The target is Protein C10 from Pycnococcus provasolii, or possibly one domain of it: MASAFPAAPGGLAPPPMPTLTKENALSALKEVNEVCNANAQKLETAKAMSMGADGKPDVMKVMMVGMPIALDLAKDILAKYGFPADQGGLLAFFAACKAHDTDDEIKELAKNMRDAFLPPEVAAMLTMMMGGMGGAPTMP

The starting binder is a 70-residue minibinder: MSKPLKEFLERAKKELPNPEERKIFLDKFNIFLDFVYLLFADDVPSPEEREEFRKRLDIMKKAVEKYLSQ

Here is the predicted structure of the unmutated complex.
């Protein structure tokens, strides 16, 4: 079975996740942003479908409805840059881009992709779901 | 366990009666939580608050795994 990742960088064991050069991270993020812009209505509908009756994100719907739509739009680009065309590959892609967070353009494009894919309050909703587990007051 | 988390887990158990489906769901959920952390941690201005956010997500992963394996 071939490795799920690019060839090892000369070590004894292959790396656990794909990496990107700064140039490739920028190129890939530009391609994803173009697809997001071309499909803005579809992504906004997906995020609306991921909202609960109270106007807050429904985590089950974000995971099971919204994210699959977003992934479907990005999957060919993920594969082009050596990432699995699935949710794990999308995570790995963002992690590889975050290695270049000192580049303002990469940071901005990654943020645009996040905002295109996810309701802005999803982190707050997850924090609220955790509220009874830690006993601490909820964060903003 | 908070009420929203309990309701979430009860929905998941009801919709996923197969242990195999629950395992797949758990993997997706864990990846989703890592995704949210990766994308939203920078919006948390304090390193201390950012680390607390990460720790809470890890606690949620463990709680969900425990609940769905029952």
């Amino acid at each position: 079975m071939a490795s799920a990742f690019p060839a090892a960088p000369g070590g004894l064991a292959p790396p656990p996740m794909p990496t990107l050069t700064k140039e490739n991270a920028l190129s890939a993020l530009k391609e994803v942003n173009e697809v997001c812009n071309a499909n803005a209505q579809k992504l906004e509908t997906a995020k609306a479908m991921s909202m609960g009756a109270d106007g807050k994100p429904d985590v089950m719907k974000v995971m099971m409805v919204g994210m699959p739509i977003a992934l479907d739009l990005a999957k060919d680009i993920l594969a082009k840059y050596g990432f699995p065309a699935d949710q794990g590959g999308l995570l790995a892609f963002f992690a590889a881009c975050k290695a270049h967070d000192t580049d303002d353009e990469i940071k901005e494009l990654a943020k645009n992709m996040r905002d295109a894919f996810l309701p802005p309050e999803v982190a707050a909703m997850l924090t609220m779901m955790m509220g009874g587990m830690g006993g601490a007051p909820t964060m903003p | 366990m908070s009420k929203p988390l309990k309701e979430f887990l009860e929905r998941a158990k009801k919709e996923l009666p197969n242990p195999e489906e629950r395992k797949i769901f758990l993997d997706k959920f864990n990846i989703f939580l890592d995704f949210v952390y990766l994308l939203f941690a920078d919006d948390v201005p304090s390193p201390e608050e950012r680390e607390e956010f990460r720790k809470r997500l890890d606690i949620m992963k463990k709680a969900v795994e425990k609940y769905l394996s029952q």

The site is largely hydrophobic and rich in methionine. The binder's second helix runs across target Met63, Met67, Leu91, Phe94 and Ala123, while its first and third helices meet the stretch around target Met129 and Met130. Target Asp58, Lys98 and Arg114 form salt bridges with the binder. Every structure and every effect on binding described here comes from computation, not experiment.

## Design 1: F32K/R56S

Binder Phe32 rests against target Val62, Met63 and Met67, and binder Arg56 against target Met130. What would you anticipate from F32K/R56S?

A steep decline in predicted binding. No reliable bound arrangement emerges, so there are no new contacts to read. Burying a charge among hydrophobic side chains is a plausible cause, though the serine may contribute.

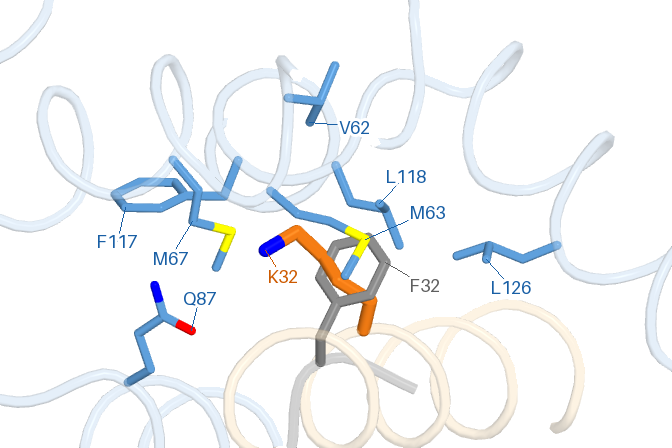
F32K near target Val62, Met63 and Met67, with the old side chain gray, the new one orange and target residues blue. Dashes in these pictures mark polar contacts in a single prediction; only those that persist from model to model count as bonds in the text.

## Design 2: D27N/R56I

Binder Asp27 has no lasting target contact, while Arg56 lies on target Met130. Is D27N/R56I beneficial, detrimental or neutral?

Beneficial, by prediction, and it becomes the running best. Asn27 stays off the target, while Ile56 touches target Thr127 as well as Met130. A compact hydrophobic residue probably suits this surface better than arginine, although neither change is tested alone.

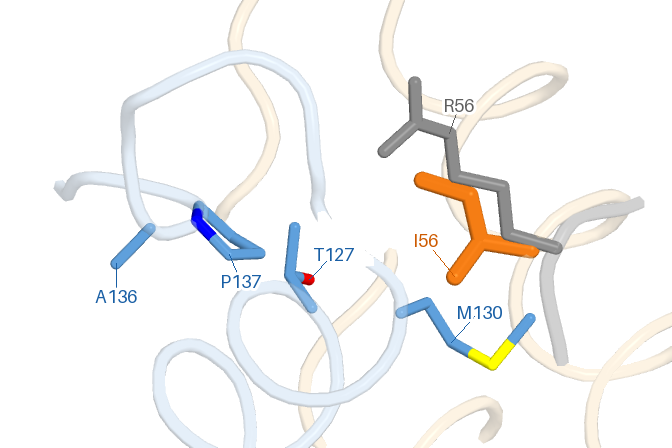
R56I beside target Thr127 and Met130.

## Design 3: A63K

Binder Ala63, in the third helix, makes no consistent contact. Would you expect A63K to destabilise the complex?

No, the modelled complex is stabilised, and this is the new running best. Lys63 reaches target Met130. Its long hydrocarbon stem can presumably lie against methionine while the charged tip stays in water.

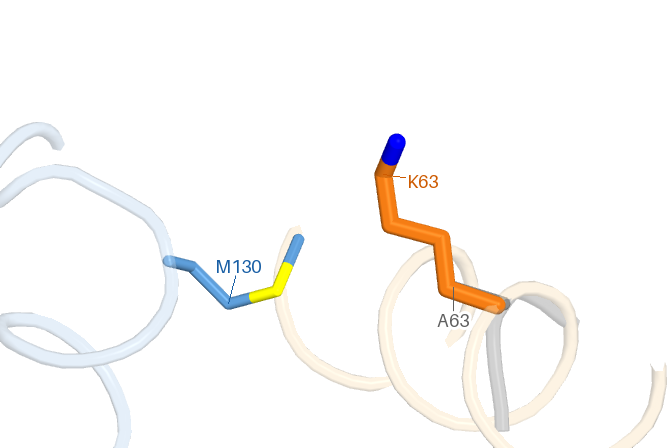
A63K beside target Met130.

## Design 4: F40L/E49Y

Binder Phe40 sits among target Arg114, Pro120, Val122 and Ala123, and Glu49 only grazes target Gly135. If you tried F40L/E49Y, what would happen?

Predicted binding falls sharply. Leu40 picks up target Leu118 but loses Pro120 and Val122, while Tyr49 meets target Met133. Leucine may cover this patch less well than a ring, though the tyrosine could share the blame.

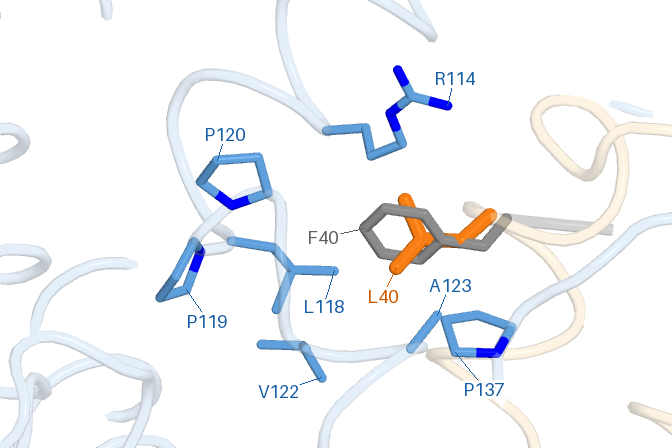
F40L among target Arg114, Leu118, Pro120, Val122 and Ala123.

## Design 5: V36P/F53V

Binder Val36 touches target Ala123 and Leu126, and Phe53 also touches that alanine. Does V36P/F53V help, harm or make no difference?

It does great harm to predicted binding. The binder shifts, and neither new residue holds a target contact. Proline probably disrupts the second helix, and valine may be too short to replace the ring.

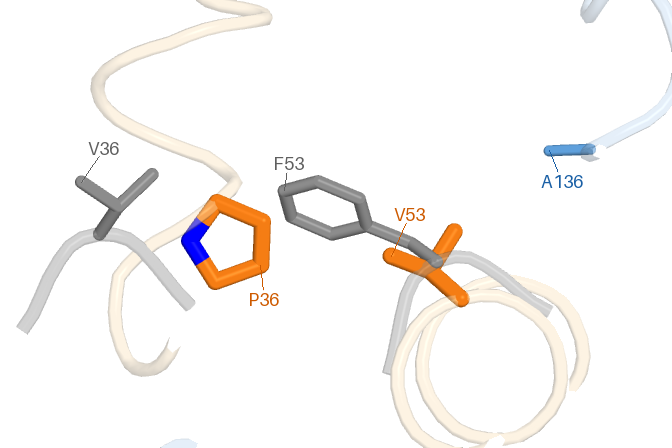
V36P/F53V with target Ala136, the old binder laid onto the new pose.

## Design 6: F8I

Binder Phe8, in the first helix, lies against target Val59, Met60 and Met129. Should F8I loosen the complex?

Yes, the model is far less stable. Ile8 keeps target Val59 and Met129 but loses Met60. Hydrophobicity alone seems insufficient: the ring's breadth probably lets it bridge these two stretches of the target.

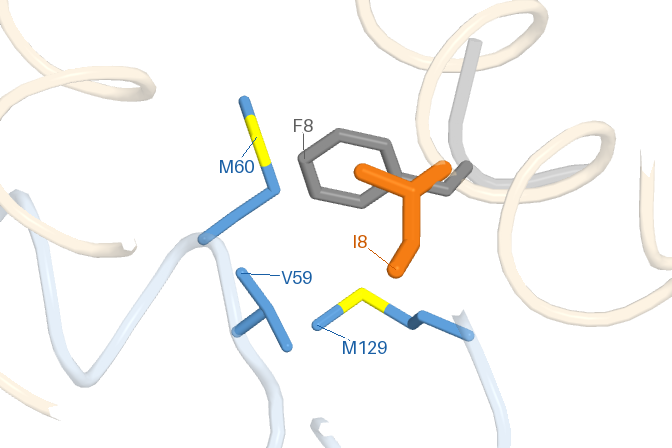
F8I with target Val59, Met60 and Met129.

## Design 7: F35M/V44F

Binder Phe35 contacts target Met67, Leu90, Leu91, Phe94 and Leu118, and Val44, in a loop, touches target Pro137. What outcome do you foresee for F35M/V44F?

A predicted improvement, making this the running best. Binder Met35 keeps those partners except Leu118, which binder Phe40 now touches, and Phe44 lies on target Met133. Flexible methionine may fit the pocket more easily, or the new ring may supply the gain.

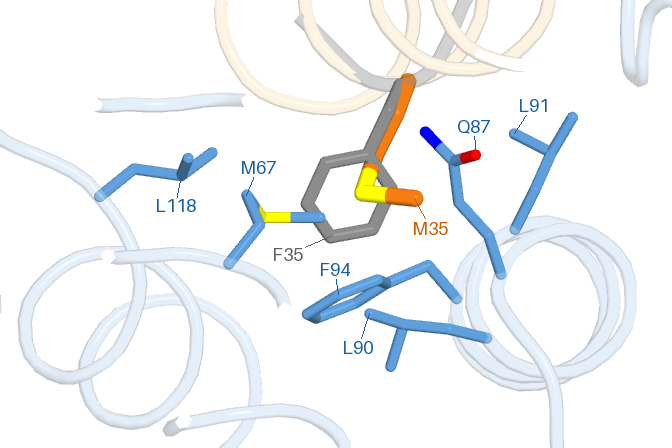
F35M among target Met67, Leu90, Leu91, Phe94 and Leu118.

## Design 8: F40M/F53V

Binder Phe40 now spans target Arg114, Leu118, Pro120, Val122 and Ala123, while Phe53 meets target Ala123, Thr127 and Met133. How would you label F40M/F53V?

Strongly detrimental to computed binding. Binder Met40 retains only target Ala123, and Val53 makes no lasting contact. Removing both rings probably leaves the surface around that alanine poorly covered.

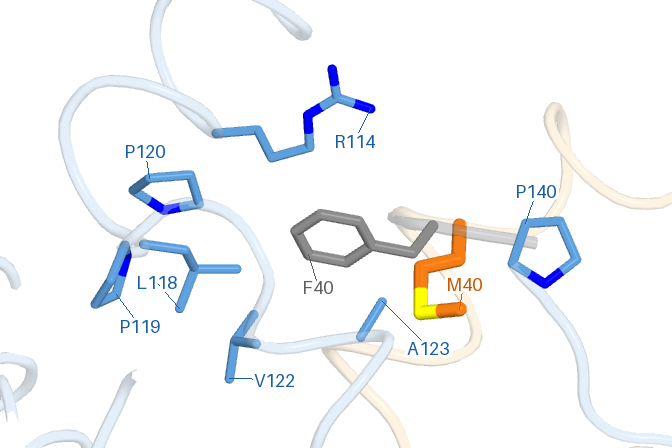
F40M near target Arg114, Leu118, Pro120, Val122 and Ala123.

## Design 9: L5W

Binder Leu5 rests on target Met129. Would L5W destabilise the complex?

Yes, it is predicted to. Trp5 keeps that contact and adds target Met130, so lost contacts do not explain the decline. The bulky ring may simply fit awkwardly.

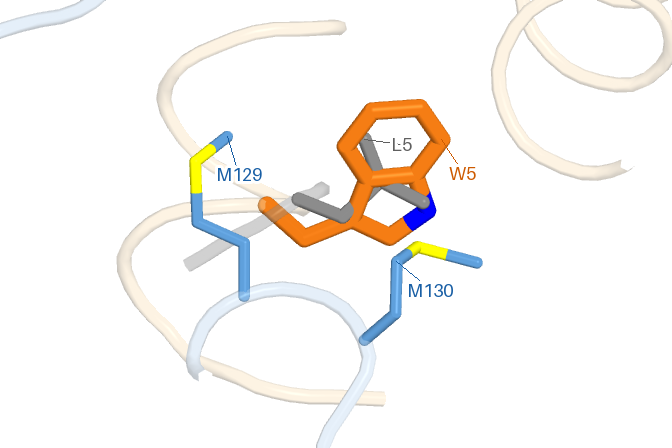
L5W beside target Met129 and Met130.

## Design 10: E49S/F53M

Binder Glu49 and Phe53 both touch target Met133, and the ring also covers target Ala123 and Thr127. What would E49S/F53M do to binding?

A large decline is predicted. Ser49 loses its contact, and binder Met53 only brushes the alanine and threonine. Methionine seems a poor substitute for this ring, although the shortened residue 49 may matter too.

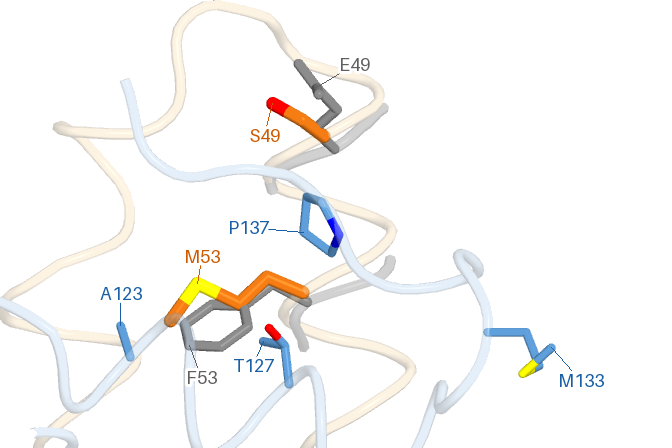
F53M and E49S near target Ala123, Thr127 and Met133.

## Design 11: R11Q/M60V

Binder Arg11 forms a salt bridge with target Asp58 and touches target Met60. The binder's own Met60 lies on target Leu126 and Met130. Is R11Q/M60V a gain, a loss or neither?

A predicted loss. Gln11 keeps target Met60 but gives up the salt bridge, and the shorter Val60 no longer reaches target Leu126. Either could be responsible.

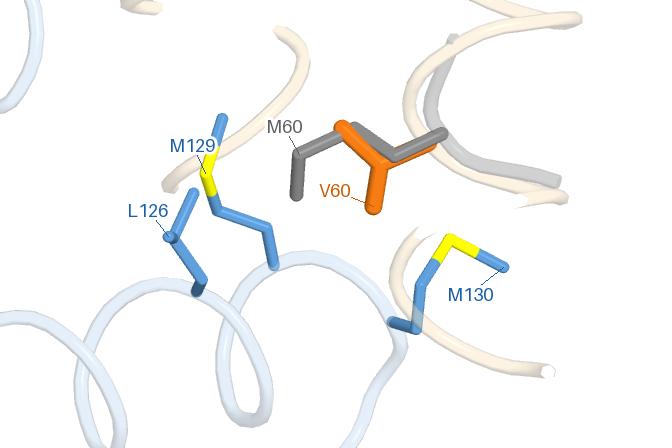
M60V beside target Leu126, Met129 and Met130.

## Design 12: F29I/L39Q

Binder Phe29 touches target Met63. Binder Leu39 lies against target Phe94 and Arg114, with a backbone hydrogen bond to the arginine. Do you expect F29I/L39Q to weaken the complex?

Yes, severely, in the model. Ile29 keeps its partner. Gln39 hydrogen-bonds to target Arg114 and Asp115 and touches Leu118, but leaves Phe94. Those polar bonds may not repay the lost hydrophobic packing, though the smaller residue 29 could also cost something.

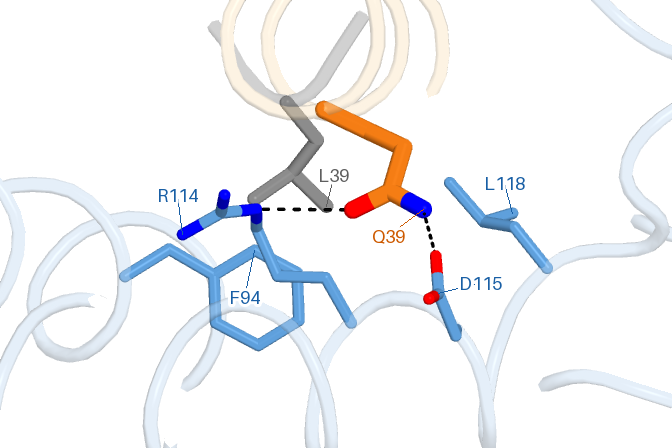
L39Q among target Phe94, Arg114, Asp115 and Leu118.

## Design 13: K28R/M35I

The backbone of binder Lys28 hydrogen-bonds to target Gln87, and binder Met35 contacts target Met67, Leu90, Leu91 and Phe94. What do you anticipate from K28R/M35I?

Essentially no change in predicted binding, so the running best stays. Ile35 keeps only the leucines. Arg28 retains the backbone bond, adds a hydrogen bond to the backbone of target Met63 and touches target Met64. Gains and losses may cancel.

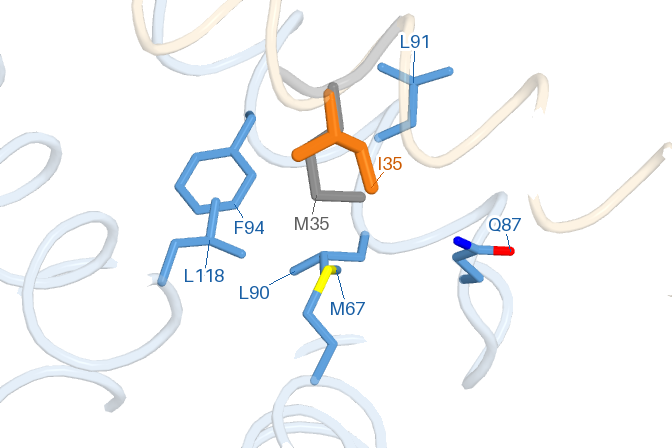
M35I among target Met67, Leu90, Leu91 and Phe94.

## Design 14: R11Q/L38V

Binder Arg11 pairs with target Asp58 and touches target Met60, while Leu38 contacts target Phe5, Phe94, Ala95 and Lys98. Would you call R11Q/L38V beneficial, detrimental or neutral?

Neutral, as computed, and it is not carried forward. The salt bridge disappears, and Val38 keeps only target Phe94. The lost contacts appear dispensable, which points toward M60V as the costlier change in design 11.

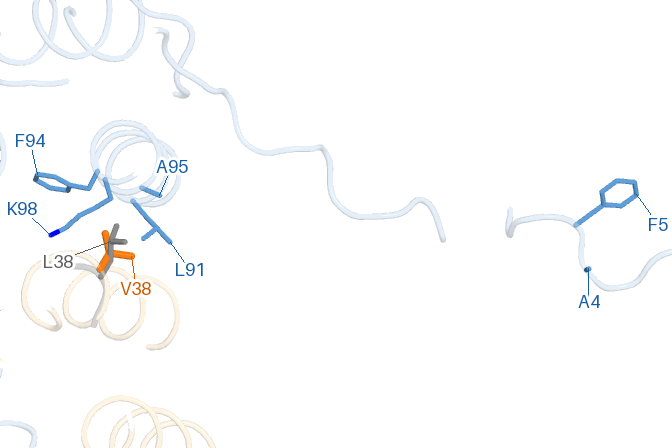
L38V near target Phe5, Phe94, Ala95 and Lys98.

## Design 15: F32V/I56Y

Binder Phe32 covers target Val62, Met63 and Met67, and Ile56 touches target Met130 and Met133. Would F32V/I56Y make the complex less stable?

Yes, that is the prediction. Val32 retains only target Met67, while Tyr56 trades target Met133 for Ala136 and Pro137. An underfilled pocket at 32 is a likely cause, though the tyrosine's effect cannot be separated.

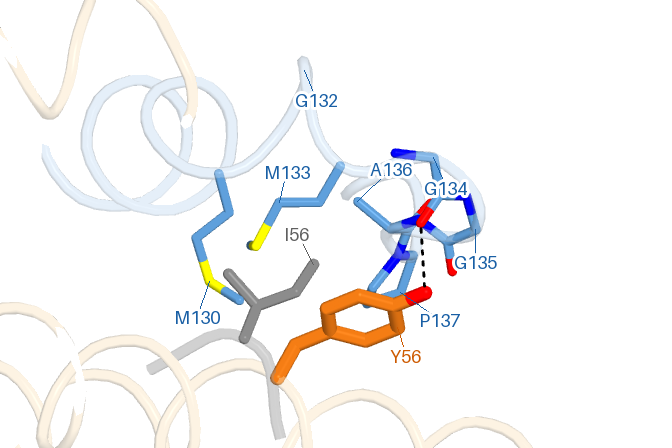
I56Y near target Met130, Met133, Ala136 and Pro137.

## Design 16: F40L/E48Q

Binder Phe40 covers its patch from target Arg114 to Ala123, while Glu48 just skims target Thr138. How would F40L/E48Q fare?

Predicted binding declines. Leu40 loses target Val122, and Gln48 holds no contact. Since residue 48 was scarcely involved, this second setback with leucine strengthens the case for a ring at 40.

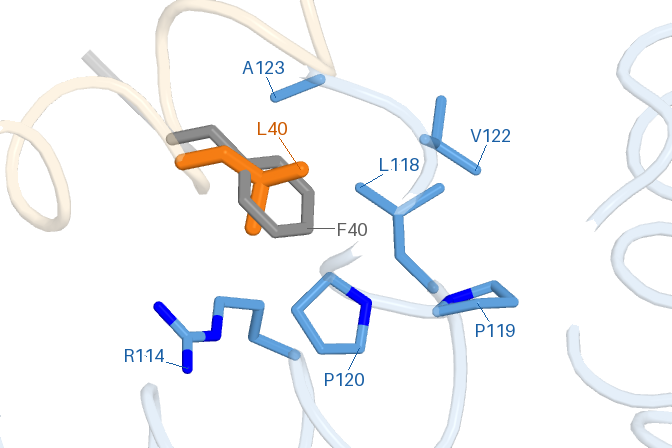
F40L among target Arg114, Leu118, Pro120, Val122 and Ala123.

## Design 17: E52F/F53N

Binder Glu52 touches target Met133 and Gly134, hydrogen-bonding to the glycine's backbone. Phe53 lies on target Ala123, Thr127 and Met133. Is E52F/F53N helpful, harmful or neutral?

Very harmful, by prediction. Neither new residue keeps a target contact, and binder Asp43 loses its salt bridge to target Arg114. A ring at 52 apparently cannot stand in for one at 53, and it also forfeits the hydrogen bond.

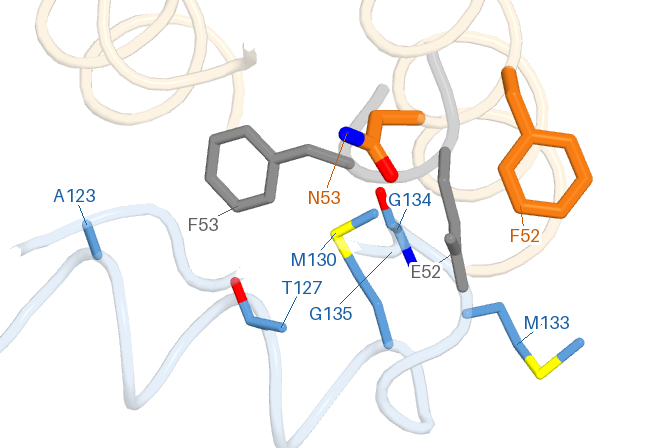
F53N and E52F near target Ala123, Thr127, Met133 and Gly134.

## Design 18: F32Y

Binder Phe32 nestles against target Val62, Met63 and Met67. Would you expect F32Y to destabilise the complex?

Yes, modelled stability drops. Tyr32 keeps target Val62 and Met63 but exchanges Met67 for Leu126. The added hydroxyl is probably unwelcome in this hydrophobic pocket.

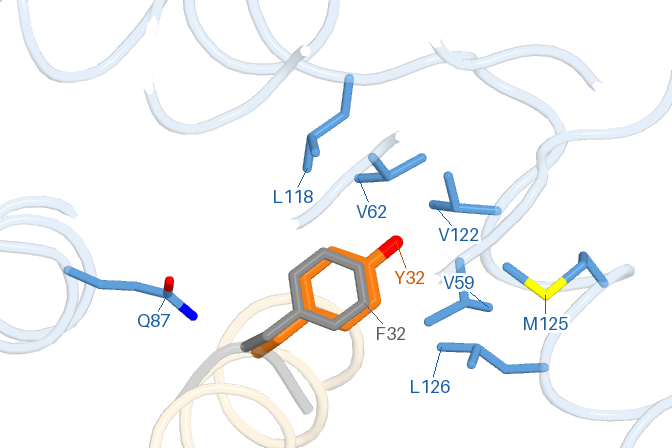
F32Y near target Val62, Leu118 and Leu126.

## What the target wants

The overall best is design 7, which carries D27N/F35M/V44F/R56I/A63K and is predicted, with a confidently modelled interface, to bind far better than the start: MSKPLKEFLERAKKELPNPEERKIFLNKFNIFLDMVYLLFADDFPSPEEREEFRKILDIMKKKVEKYLSQ

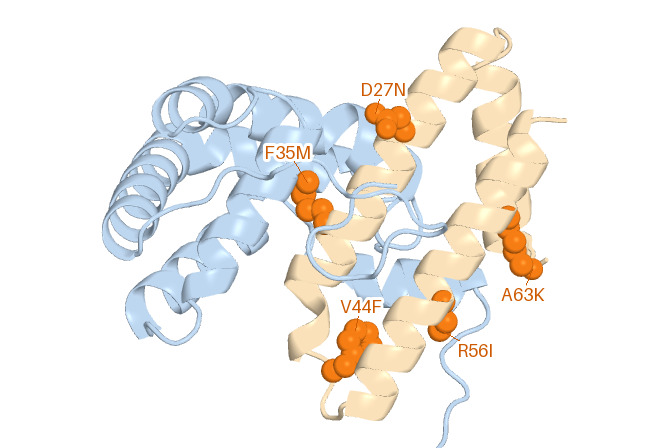
The final complex, with the target pale blue, the binder pale orange and side chains that differ from the start as orange spheres.

The predictions favor phenylalanine at binder positions 8 and 32, against the target's Val59 to Met67 stretch, where even F8I or F32Y alone costs binding. They also favor it at 40 and 53, around target Ala123, although every replacement there came with a second change.

Aliphatic side chains suit the positions between: methionine at 35 by target Leu90 and Leu91, and probably valine at 36 and leucine at 39. Around target Met130 and Met133, the models favor Phe44, Ile56, Met60 and Lys63 on the binder, with only the lysine's benefit shown in isolation. Binder Leu38 and the Arg11 salt bridge appear more negotiable.

The predictions argue against charged or polar groups in the hydrophobic pockets, proline in the second helix, tryptophan at 5 and shrinking the anchoring rings. How well a side chain fits seems to matter more than how many neighbours it touches.